The target is a DUF5678 domain-containing protein from Chloroflexota, and the sequence used here may be just one domain of it. Its binding site spans helices, strands and loops, including the C-terminal tail, and mixes hydrophobic with charged side chains. All structures and outcomes below were computed, and none rests on a binding measurement.

Target sequence: MTDVMAMYKDKATRQAFISKGLEIYNSLKAQLEPAHNGEIVAIEPNSGDHVVGKTLGKADKAMFQKHPDTWVLFVRIGQPDANIPLKTW

Starting antibody Fv: VH: QVQLQQSGAELVRPGTSVKMSCKAAGYTFTDFAMGWIKQRPGHGLEWIGDINPAKGNTNYNEKFKVKATLTADTSSVTAYMQLSSLTSEDSAIYYCTRSRLFGSTYWGQGTLVTVSA VL: DIVMTQSPSSLAMSVGQKVTLSCKSSQSLYYELSEENYLAWYQQKPGQSPKMLVYFAEVQFSGVPDRFIGSGSGTDFTLTISSVQAEDLADYFCQQSFTRPYTFGAGTKLELK

Co-folded model of the target and the binder:
């Protein structure tokens, strides 16, 4: 996998963004786990909005419809250490 | 609306250099890599490299590492590519692209470079 | 470098016909952590810059007509145009974004009869 994180300016900023997104994940956990385990939740940390998709690409497309051109945390449901921050399109 | 506006066509002599520009609009310039792609008729598309505009760090295709120099100016919201020691092999259309981990989502209109003996 | 092989090199079709374009990579484009294949499809009409049709092998890009369907995994990928329209006259390219240098297939030229 190539360096998908190359656009981050600062490790501390990236870690703060991830932490904020994972706080929202934890508040949603009861409705996400175990029913959606293995699926992807996209979380926009400023609004607190989320969408669930069966794959990263599907969650990305759905989140773009709501929040074009914004940073989003994508989290594997049931495995929150598997996460990636990504700017919608 | 994302827009990438490239500089105009260039007609240049072998052995010289050319510098082309790609002005970005409609998004936060420092949030995305700017990629550069070469297209020659009959030779398809070749990825040249990319630049992170926030820090100026670059990744080059080894094939172009000596040929191309990528820079970016955040104050003018513009990425640049300079091609050096031009030969007829460098005659092509050159595109700037806004890149994501899964490809080039937006493309400039292209800059035609013609190297004439 | 990952070699991307497209077939056929050119194809002539009538409006309404189903078209299937092939793209094969010399290495798997599947990344286990994301569970996605890093393969994109582009359309380039004469005199225009390329436009993305599909990313992650199967996800349609915004504004792309439903007739453009990406599929495949690992090393074997297809772009299907379910019912070709006159405006689909173009070159079609696949590209891997799994590892640098990112590489493109040589393209398939679609011509209409």
């Amino acid at each position: 996998m190539t360096d998908v994180m190359a656009m981050y300016k600062d490790k501390a900023t990236r870690q703060a963004f991830i932490s904020k997104g994972l706080e929202i994940y934890n508040s949603l956990k009861a409705q996400l786990e175990p029913a959606h385990n293995g699926e992807i939740v996209a979380i926009e940390p400023n609004s607190g909005d989320h969408v669930v998709g069966k794959t990263l690409g599907k969650a990305d497309k759905a989140m773009f419809q709501k929040h074009p051109d914004t940073w989003v945390l994508f989290v594997r449901i049931g495995q929150p250490d598997a996460n990636i921050p990504l700017k919608t399109w | 609306q994302v827009q990438l506006q490239q500089s105009g066509a260039e007609l240049v002599r072998p052995g010289t250099s050319v510098k082309m520009s790609c002005k970005a609009a409609g998004y936060t310039f420092t949030d995305f890599a700017m990629g550069w792609i070469k297209q020659r008729p009959g030779h398809g598309l070749e990825w040249i490299g990319d630049i992170n505009p926030a820090k100026g760090n670059t990744n080059y295709n080894e094939k172009f590492k000596v040929k191309a120099t990528l820079t970016a100016d955040t104050s003018s919201v513009t990425a640049y590519m300079q091609l050096s020691s031009l030969t007829s092999e460098d005659s092509a259309i050159y595109y700037c692209t806004r890149s994501r981990l899964f490809g080039s989502t937006y493309w400039g209109q292209g800059t035609l470079v013609t190297v004439s003996a | 470098d990952i070699v991307m092989t497209q077939s056929p090199s050119s194809l002539a079709m009538s409006v309404g016909q189903k078209v299937t374009l092939s793209c094969k990579s010399s290495q798997s484009l599947y990344y286990e952590l994301s569970e996605e294949n890093y393969l994109a499809w582009y359309q380039q009409k004469p005199g225009q810059s390329p436009k993305m049709l599909v990313y992650f092998a199967e996800v349609q890009f915004s504004g792309v007509p439903d007739r453009f369907i990406g599929s495949g995994s690992g090393t074997d990928f297809t772009l299907t145009i379910s019912s070709v329209q006159a405006e689909d006259l173009a070159d079609y390219f696949c590209q891997q974004s799994f590892t640098r240098p990112y590489t493109f297939g040589a393209g398939t030229k679609l011509e209409l009869k």

Residues are numbered sequentially along each chain, not by an antibody scheme. Binder residues are labeled heavy-chain or light-chain. Each design was compared with the incumbent, the best design up to that point.

The first design made heavy-chain Thr105Val + light-chain Phe61Tyr. The threonine had grazed target Trp89, and the phenylalanine had packed against it. The result was a better predicted binder and became the incumbent. The valine made no steady contact, while the tyrosine lay against target Phe64. Heavy-chain Phe32 and Tyr106 gained contacts with target Asp69, and heavy-chain Asp31 lost its hold on target Lys87 and its hydrogen bond to Trp71. This rearrangement may explain the gain, but neither edit could be credited alone.

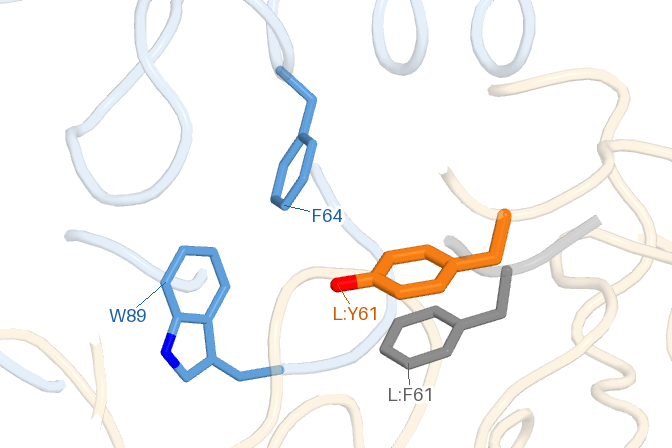
Light-chain Phe61Tyr near target Phe64 and Trp89, with the old side chain gray, the new one orange and target residues blue. These views use one predicted model apiece and draw its polar contacts as dashes; the text follows the consensus of the predictions, so the two can differ.

Heavy-chain Asn52Leu + light-chain Val59Ala replaced an asparagine that brushed target Met7 and Tyr8 and a CDR-L2 valine that rested on target Gly57 and Lys61. The pair was expected to hurt binding. Leucine packed on both of its neighbors, but alanine no longer reached target Lys61, and light-chain Gln60 lost its backbone hydrogen bond to that residue. Those losses perhaps outweighed the added packing.

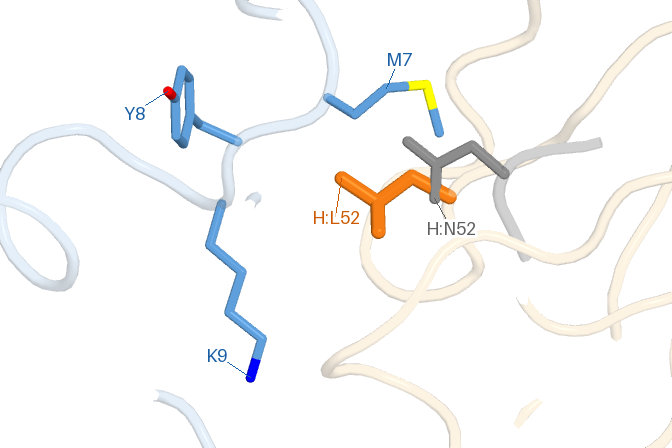
Heavy-chain Asn52Leu beside target Met7, Tyr8 and Lys9.

In heavy-chain Phe32Trp + Tyr106Glu, both original rings had packed on target Asp69, the tyrosine also hydrogen-bonding to it. This design was a far poorer predicted binder, with no reliable binding pose. Glutamate may have repelled the aspartate, or tryptophan may have been too bulky.

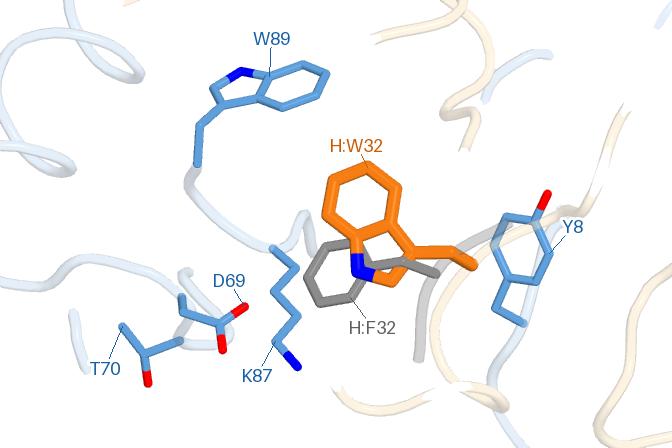
Heavy-chain Phe32Trp amid target Tyr8, Asp69, Thr70, Lys87 and Trp89.

Light-chain Ser34Ala + Tyr38Phe removed two hydroxyls from CDR-L1. The serine had lightly touched target Leu56, Arg76 and Ile84, and the tyrosine target Lys87. Predicted binding fell sharply. Alanine kept the faint contacts, but phenylalanine made no steady ones, and the pose shifted, breaking hydrogen bonds to target Asp69 and Arg76. The hydroxyls' own sparse contacts did not explain so large an effect.

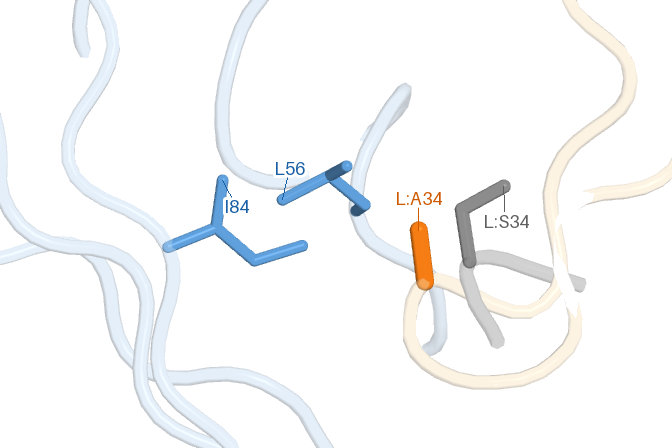
Light-chain Ser34Ala near target Leu56 and Ile84.

Next came light-chain Glu36Arg + Ser97Gln. The glutamate had hydrogen-bonded to the backbone of target Gly57, whereas the serine had no steady partner. These edits were expected to hurt badly, and the complex could not be modeled with confidence. A carboxylate can accept hydrogen bonds from backbone NH groups, a role arginine's side chain cannot fill, so the charge reversal was the likelier cause.

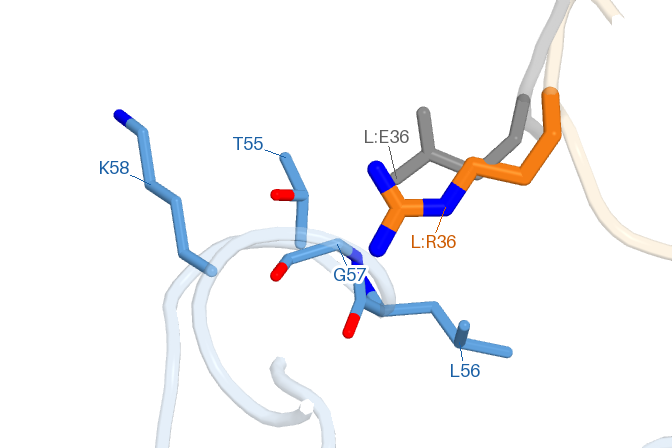
Light-chain Glu36Arg, overlaid on the incumbent's pose beside target Thr55, Leu56, Gly57 and Lys58.

Light-chain Tyr38Asp + Val59Glu put acids in place of the tyrosine near target Lys87 and the valine on target Gly57 and Lys61. A much poorer predicted binder resulted, with no dependable pose. Nearby lysines did not guarantee useful salt bridges, possibly because burying the new charges cost too much.

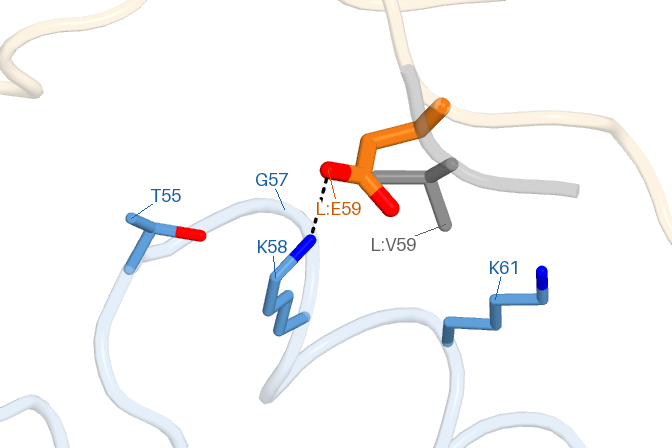
Light-chain Val59Glu near target Thr55, Gly57, Lys58 and Lys61.

Light-chain Tyr31Thr + Leu33Phe also altered CDR-L1. The tyrosine had packed on target Met1 and Lys87, while the leucine lay on target Pro85 and hydrogen-bonded through its backbone to Arg76. The expected harm to binding was large, and the pose became uncertain. Shrinking one side chain and enlarging the other may have spoiled the loop's fit.

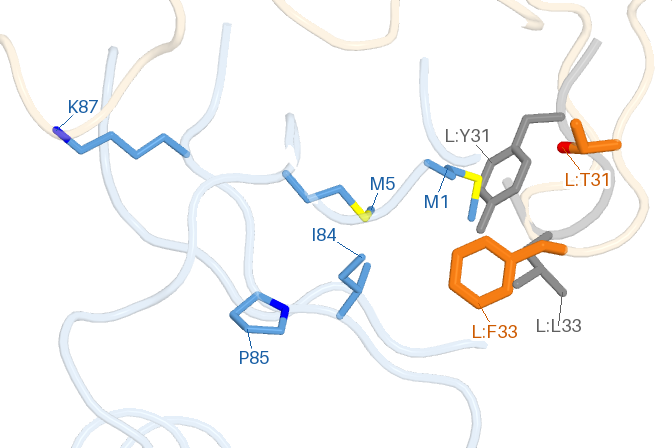
Light-chain Tyr31Thr + Leu33Phe with target Met1, Met5, Ile84, Pro85 and Lys87.

Heavy-chain Lys55Asn + light-chain Ser34Ala changed a lysine that just reached target Lys9 and the serine near target Leu56, Arg76 and Ile84. Predicted binding was about the same, so the incumbent stayed. Asparagine made no steady contact, and alanine touched what serine had. The tolerance of alanine here suggested that light-chain Tyr38Phe had caused the earlier decline.

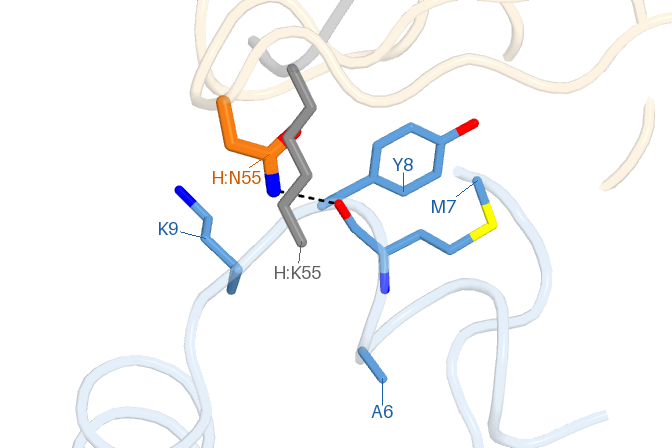
Heavy-chain Lys55Asn near target Ala6, Met7, Tyr8 and Lys9.

Heavy-chain Leu101Met + light-chain Phe98Asp involved both CDR3 loops. The leucine had packed on target Asp60, Phe74 and Leu86, and the phenylalanine on target Lys87. This was neither a better nor a poorer predicted binder, and it was not kept. Flexible methionine preserved the packing and added a backbone hydrogen bond to target Thr88, while aspartate formed a salt bridge with target Lys87. One useful contact seemed to have been traded for another.

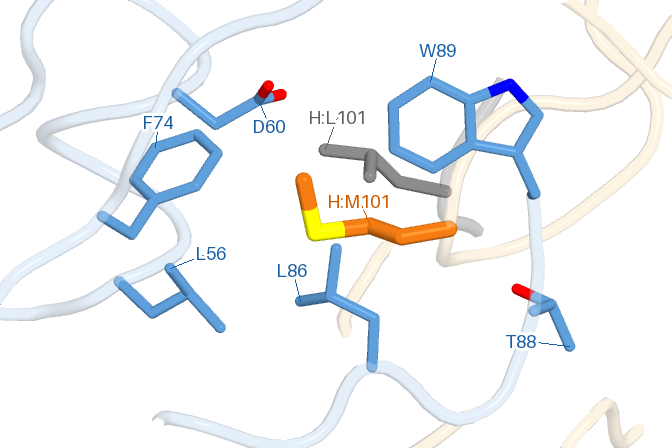
Heavy-chain Leu101Met among target Leu56, Asp60, Phe74, Leu86, Thr88 and Trp89.

Heavy-chain Leu101Ile + light-chain Tyr38Phe revisited the leucine on target Asp60, Phe74 and Leu86 and the tyrosine beside target Lys87. The combination was expected to hurt greatly. Both new residues packed on target Val4, and isoleucine kept Leu86 but left Asp60 and Phe74. Polar contacts appeared elsewhere, yet heavy-chain Tyr106 lost its bond to target Asp69 and light-chain Tyr61 left target Phe64. Isoleucine's branching may have fitted poorly, though the missing hydroxyl could have been enough.

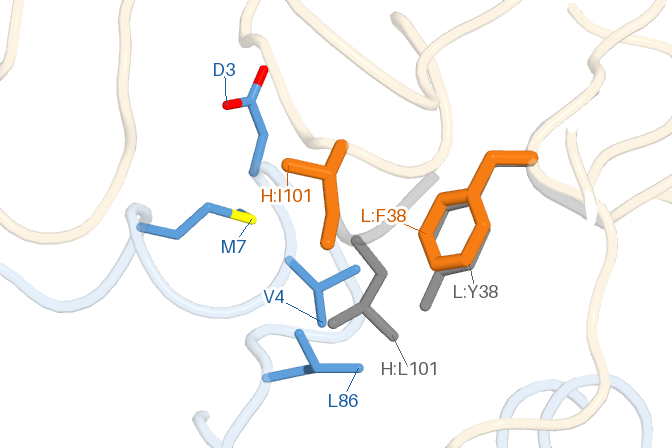
Heavy-chain Leu101Ile + light-chain Tyr38Phe near target Asp3, Val4, Met7 and Leu86, with the old binder overlaid on the new pose.

In heavy-chain Tyr27Thr + Pro53Gly, the tyrosine had only skimmed target Asp69, and the proline had no steady contact. The edits were expected neither to help nor to hurt, and were set aside. Neither new residue engaged the target. Heavy-chain Asp31 regained its salt bridge to target Lys87 as heavy-chain Phe32 left target Asp69, changes that may have canceled.

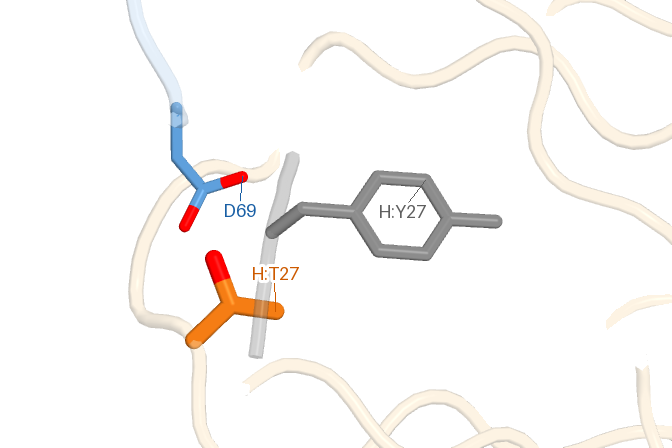
Heavy-chain Tyr27Thr near target Asp69.

Light-chain Ser34Ile + Tyr38Phe again replaced the serine bordering target Leu56, Arg76 and Ile84 and the tyrosine bordering target Lys87. It gave a poorer predicted binder. Isoleucine packed on target Leu56 and Ile84, and phenylalanine on target Val4, but heavy-chain Tyr106 once more lost its hydrogen bond to target Asp69. The added packing may have softened the decline, which was smaller than with alanine.

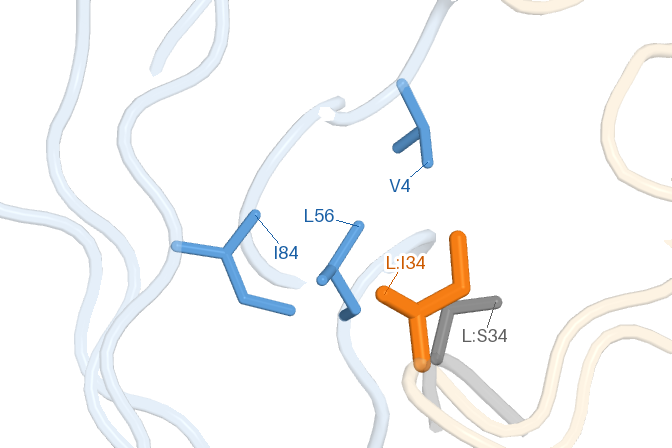
Light-chain Ser34Ile with target Val4, Leu56 and Ile84.

Heavy-chain Lys55Thr + light-chain Glu36Leu changed the lysine at the edge of target Lys9 and the glutamate bonded to the backbone of target Gly57. The design was a far poorer predicted binder and lacked a trustworthy pose. Since the lysine had proved replaceable before, suspicion fell on leucine, whose side chain cannot accept a hydrogen bond.

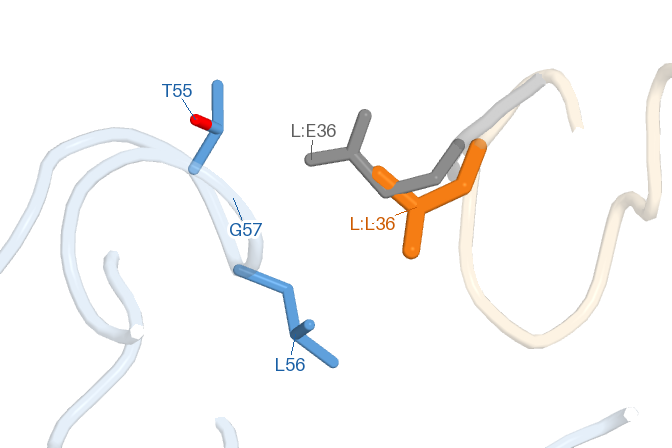
Light-chain Glu36Leu, overlaid on the incumbent's pose beside target Thr55, Leu56 and Gly57.

With heavy-chain Ser99Glu + light-chain Phe98Tyr, the edits fell on a serine without steady contacts and the phenylalanine packed on target Lys87. Predicted binding suffered heavily. Glutamate only grazed target Tyr8 and Trp89, tyrosine only grazed target Thr2, and light-chain Ser62 left target Phe64. An unpaired charge and an unreplaced contact with target Lys87 were both plausible causes.

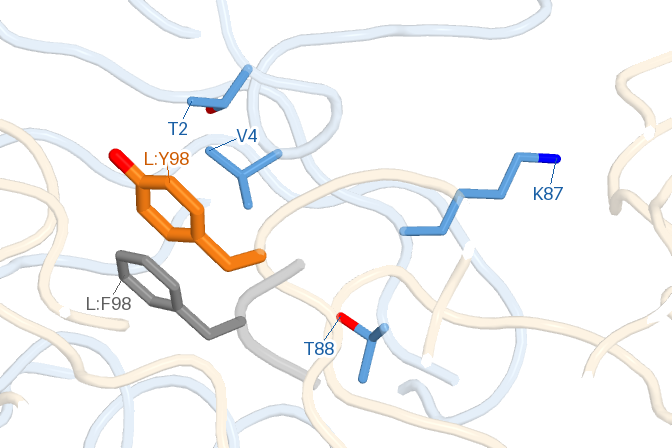
Light-chain Phe98Tyr near target Thr2, Val4, Lys87 and Thr88.

Heavy-chain Arg98Ser + light-chain Tyr61Asp replaced an arginine salt-bridged to target Asp69 and the ring lying on target Phe64. This was expected to hurt severely, and no convincing pose emerged. Serine cannot supply a positive charge, and aspartate is a poor partner for an aromatic ring, so either edit could have been responsible.

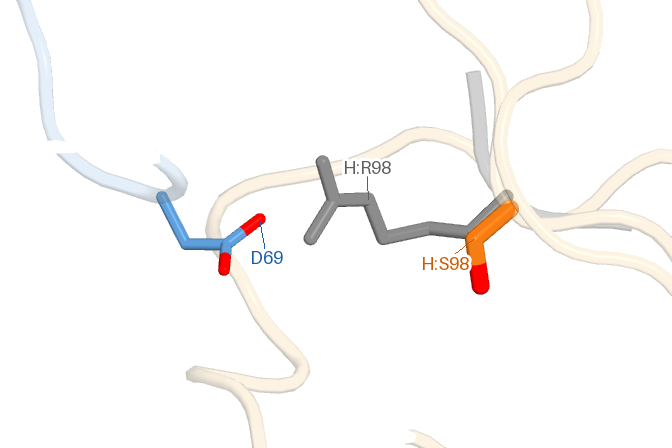
Heavy-chain Arg98Ser, overlaid on the incumbent's pose near target Asp69.

Heavy-chain Gly103Thr + light-chain Tyr61Phe changed a CDR-H3 glycine with no steady contact and returned the ring on target Phe64 to its starting identity. The design was a better predicted binder and became the incumbent. Phenylalanine still packed on target Phe64, so the hydroxyl appeared dispensable. Threonine made no steady contact and might have stiffened its loop, but the contacts did not explain the gain.

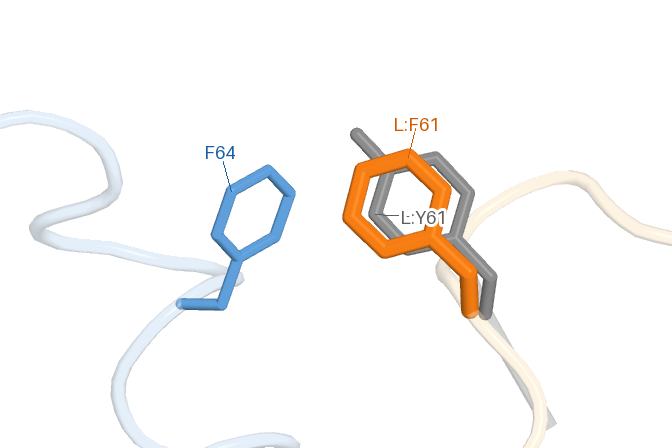
Light-chain Tyr61Phe against target Phe64.

Heavy-chain Arg100Met + light-chain Glu35Asp altered two charged residues. The arginine had formed a salt bridge with target Asp60, packed on Phe64 and hydrogen-bonded to the backbone of Pro68. The glutamate had packed and paired with target Arg76. The outcome was a far poorer predicted binder whose pose was unresolved. Methionine lacks arginine's charge and hydrogen-bond donors, and the shorter aspartate may have fallen short of its partner.

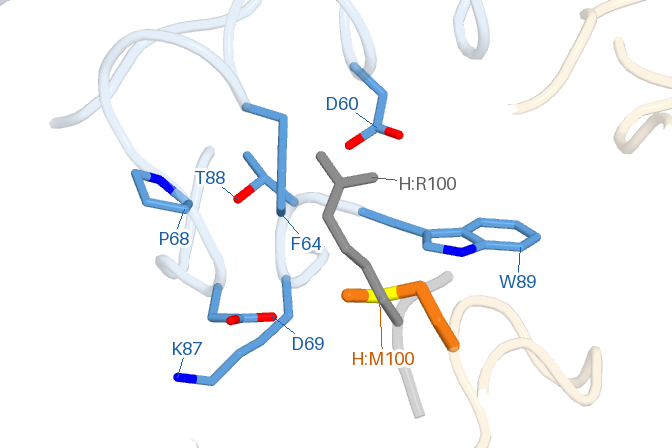
Heavy-chain Arg100Met amid target Asp60, Phe64, Pro68, Asp69, Lys87, Thr88 and Trp89.

The best design overall carried heavy-chain Gly103Thr + Thr105Val, with the light chain back at its starting sequence. It was a far better predicted binder than the start and had a confidently modeled interface. Neither new side chain contacted the target steadily, which suggested an indirect effect through the shape of CDR-H3.

Final sequence: VH: QVQLQQSGAELVRPGTSVKMSCKAAGYTFTDFAMGWIKQRPGHGLEWIGDINPAKGNTNYNEKFKVKATLTADTSSVTAYMQLSSLTSEDSAIYYCTRSRLFTSVYWGQGTLVTVSA VL: DIVMTQSPSSLAMSVGQKVTLSCKSSQSLYYELSEENYLAWYQQKPGQSPKMLVYFAEVQFSGVPDRFIGSGSGTDFTLTISSVQAEDLADYFCQQSFTRPYTFGAGTKLELK

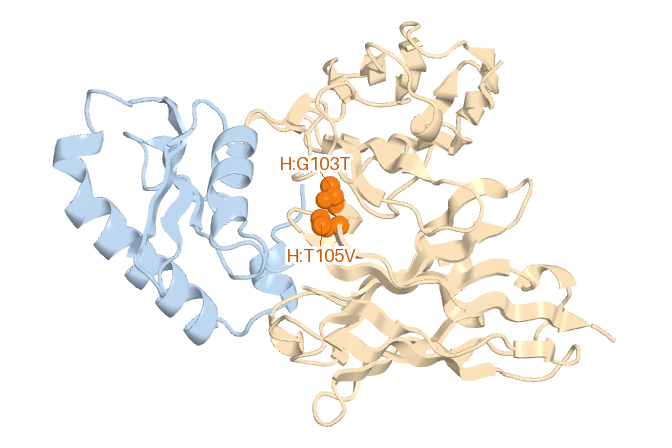
The final complex, with the target pale blue, the binder pale orange and side chains that differ from the start as orange spheres.

For this target, the predictions favored arginines at heavy-chain 98 and 100, facing target Asp69 and Asp60, with heavy-chain Phe32 and Tyr106 also meeting Asp69. They favored glutamates at light-chain 35, for target Arg76, and 36, for the backbone of target Leu56 and Gly57. The preferred packing came from an aromatic ring at light-chain 61 on target Phe64, valine at light-chain 59 on target Gly57 and Lys61, and leucine or methionine at heavy-chain 101. Light-chain Tyr31 and Leu33 were best left alone, as was Tyr38, since every design that replaced it was a poorer predicted binder.

The predictions argued against giving up these polar partners for hydrophobic side chains, and against acids at heavy-chain 99 and 106 or light-chain 38, 59 and 61. They left room for quiet changes within CDR-H3, such as Thr103 and Val105. Because the edits came in pairs, each single-residue preference remained an inference.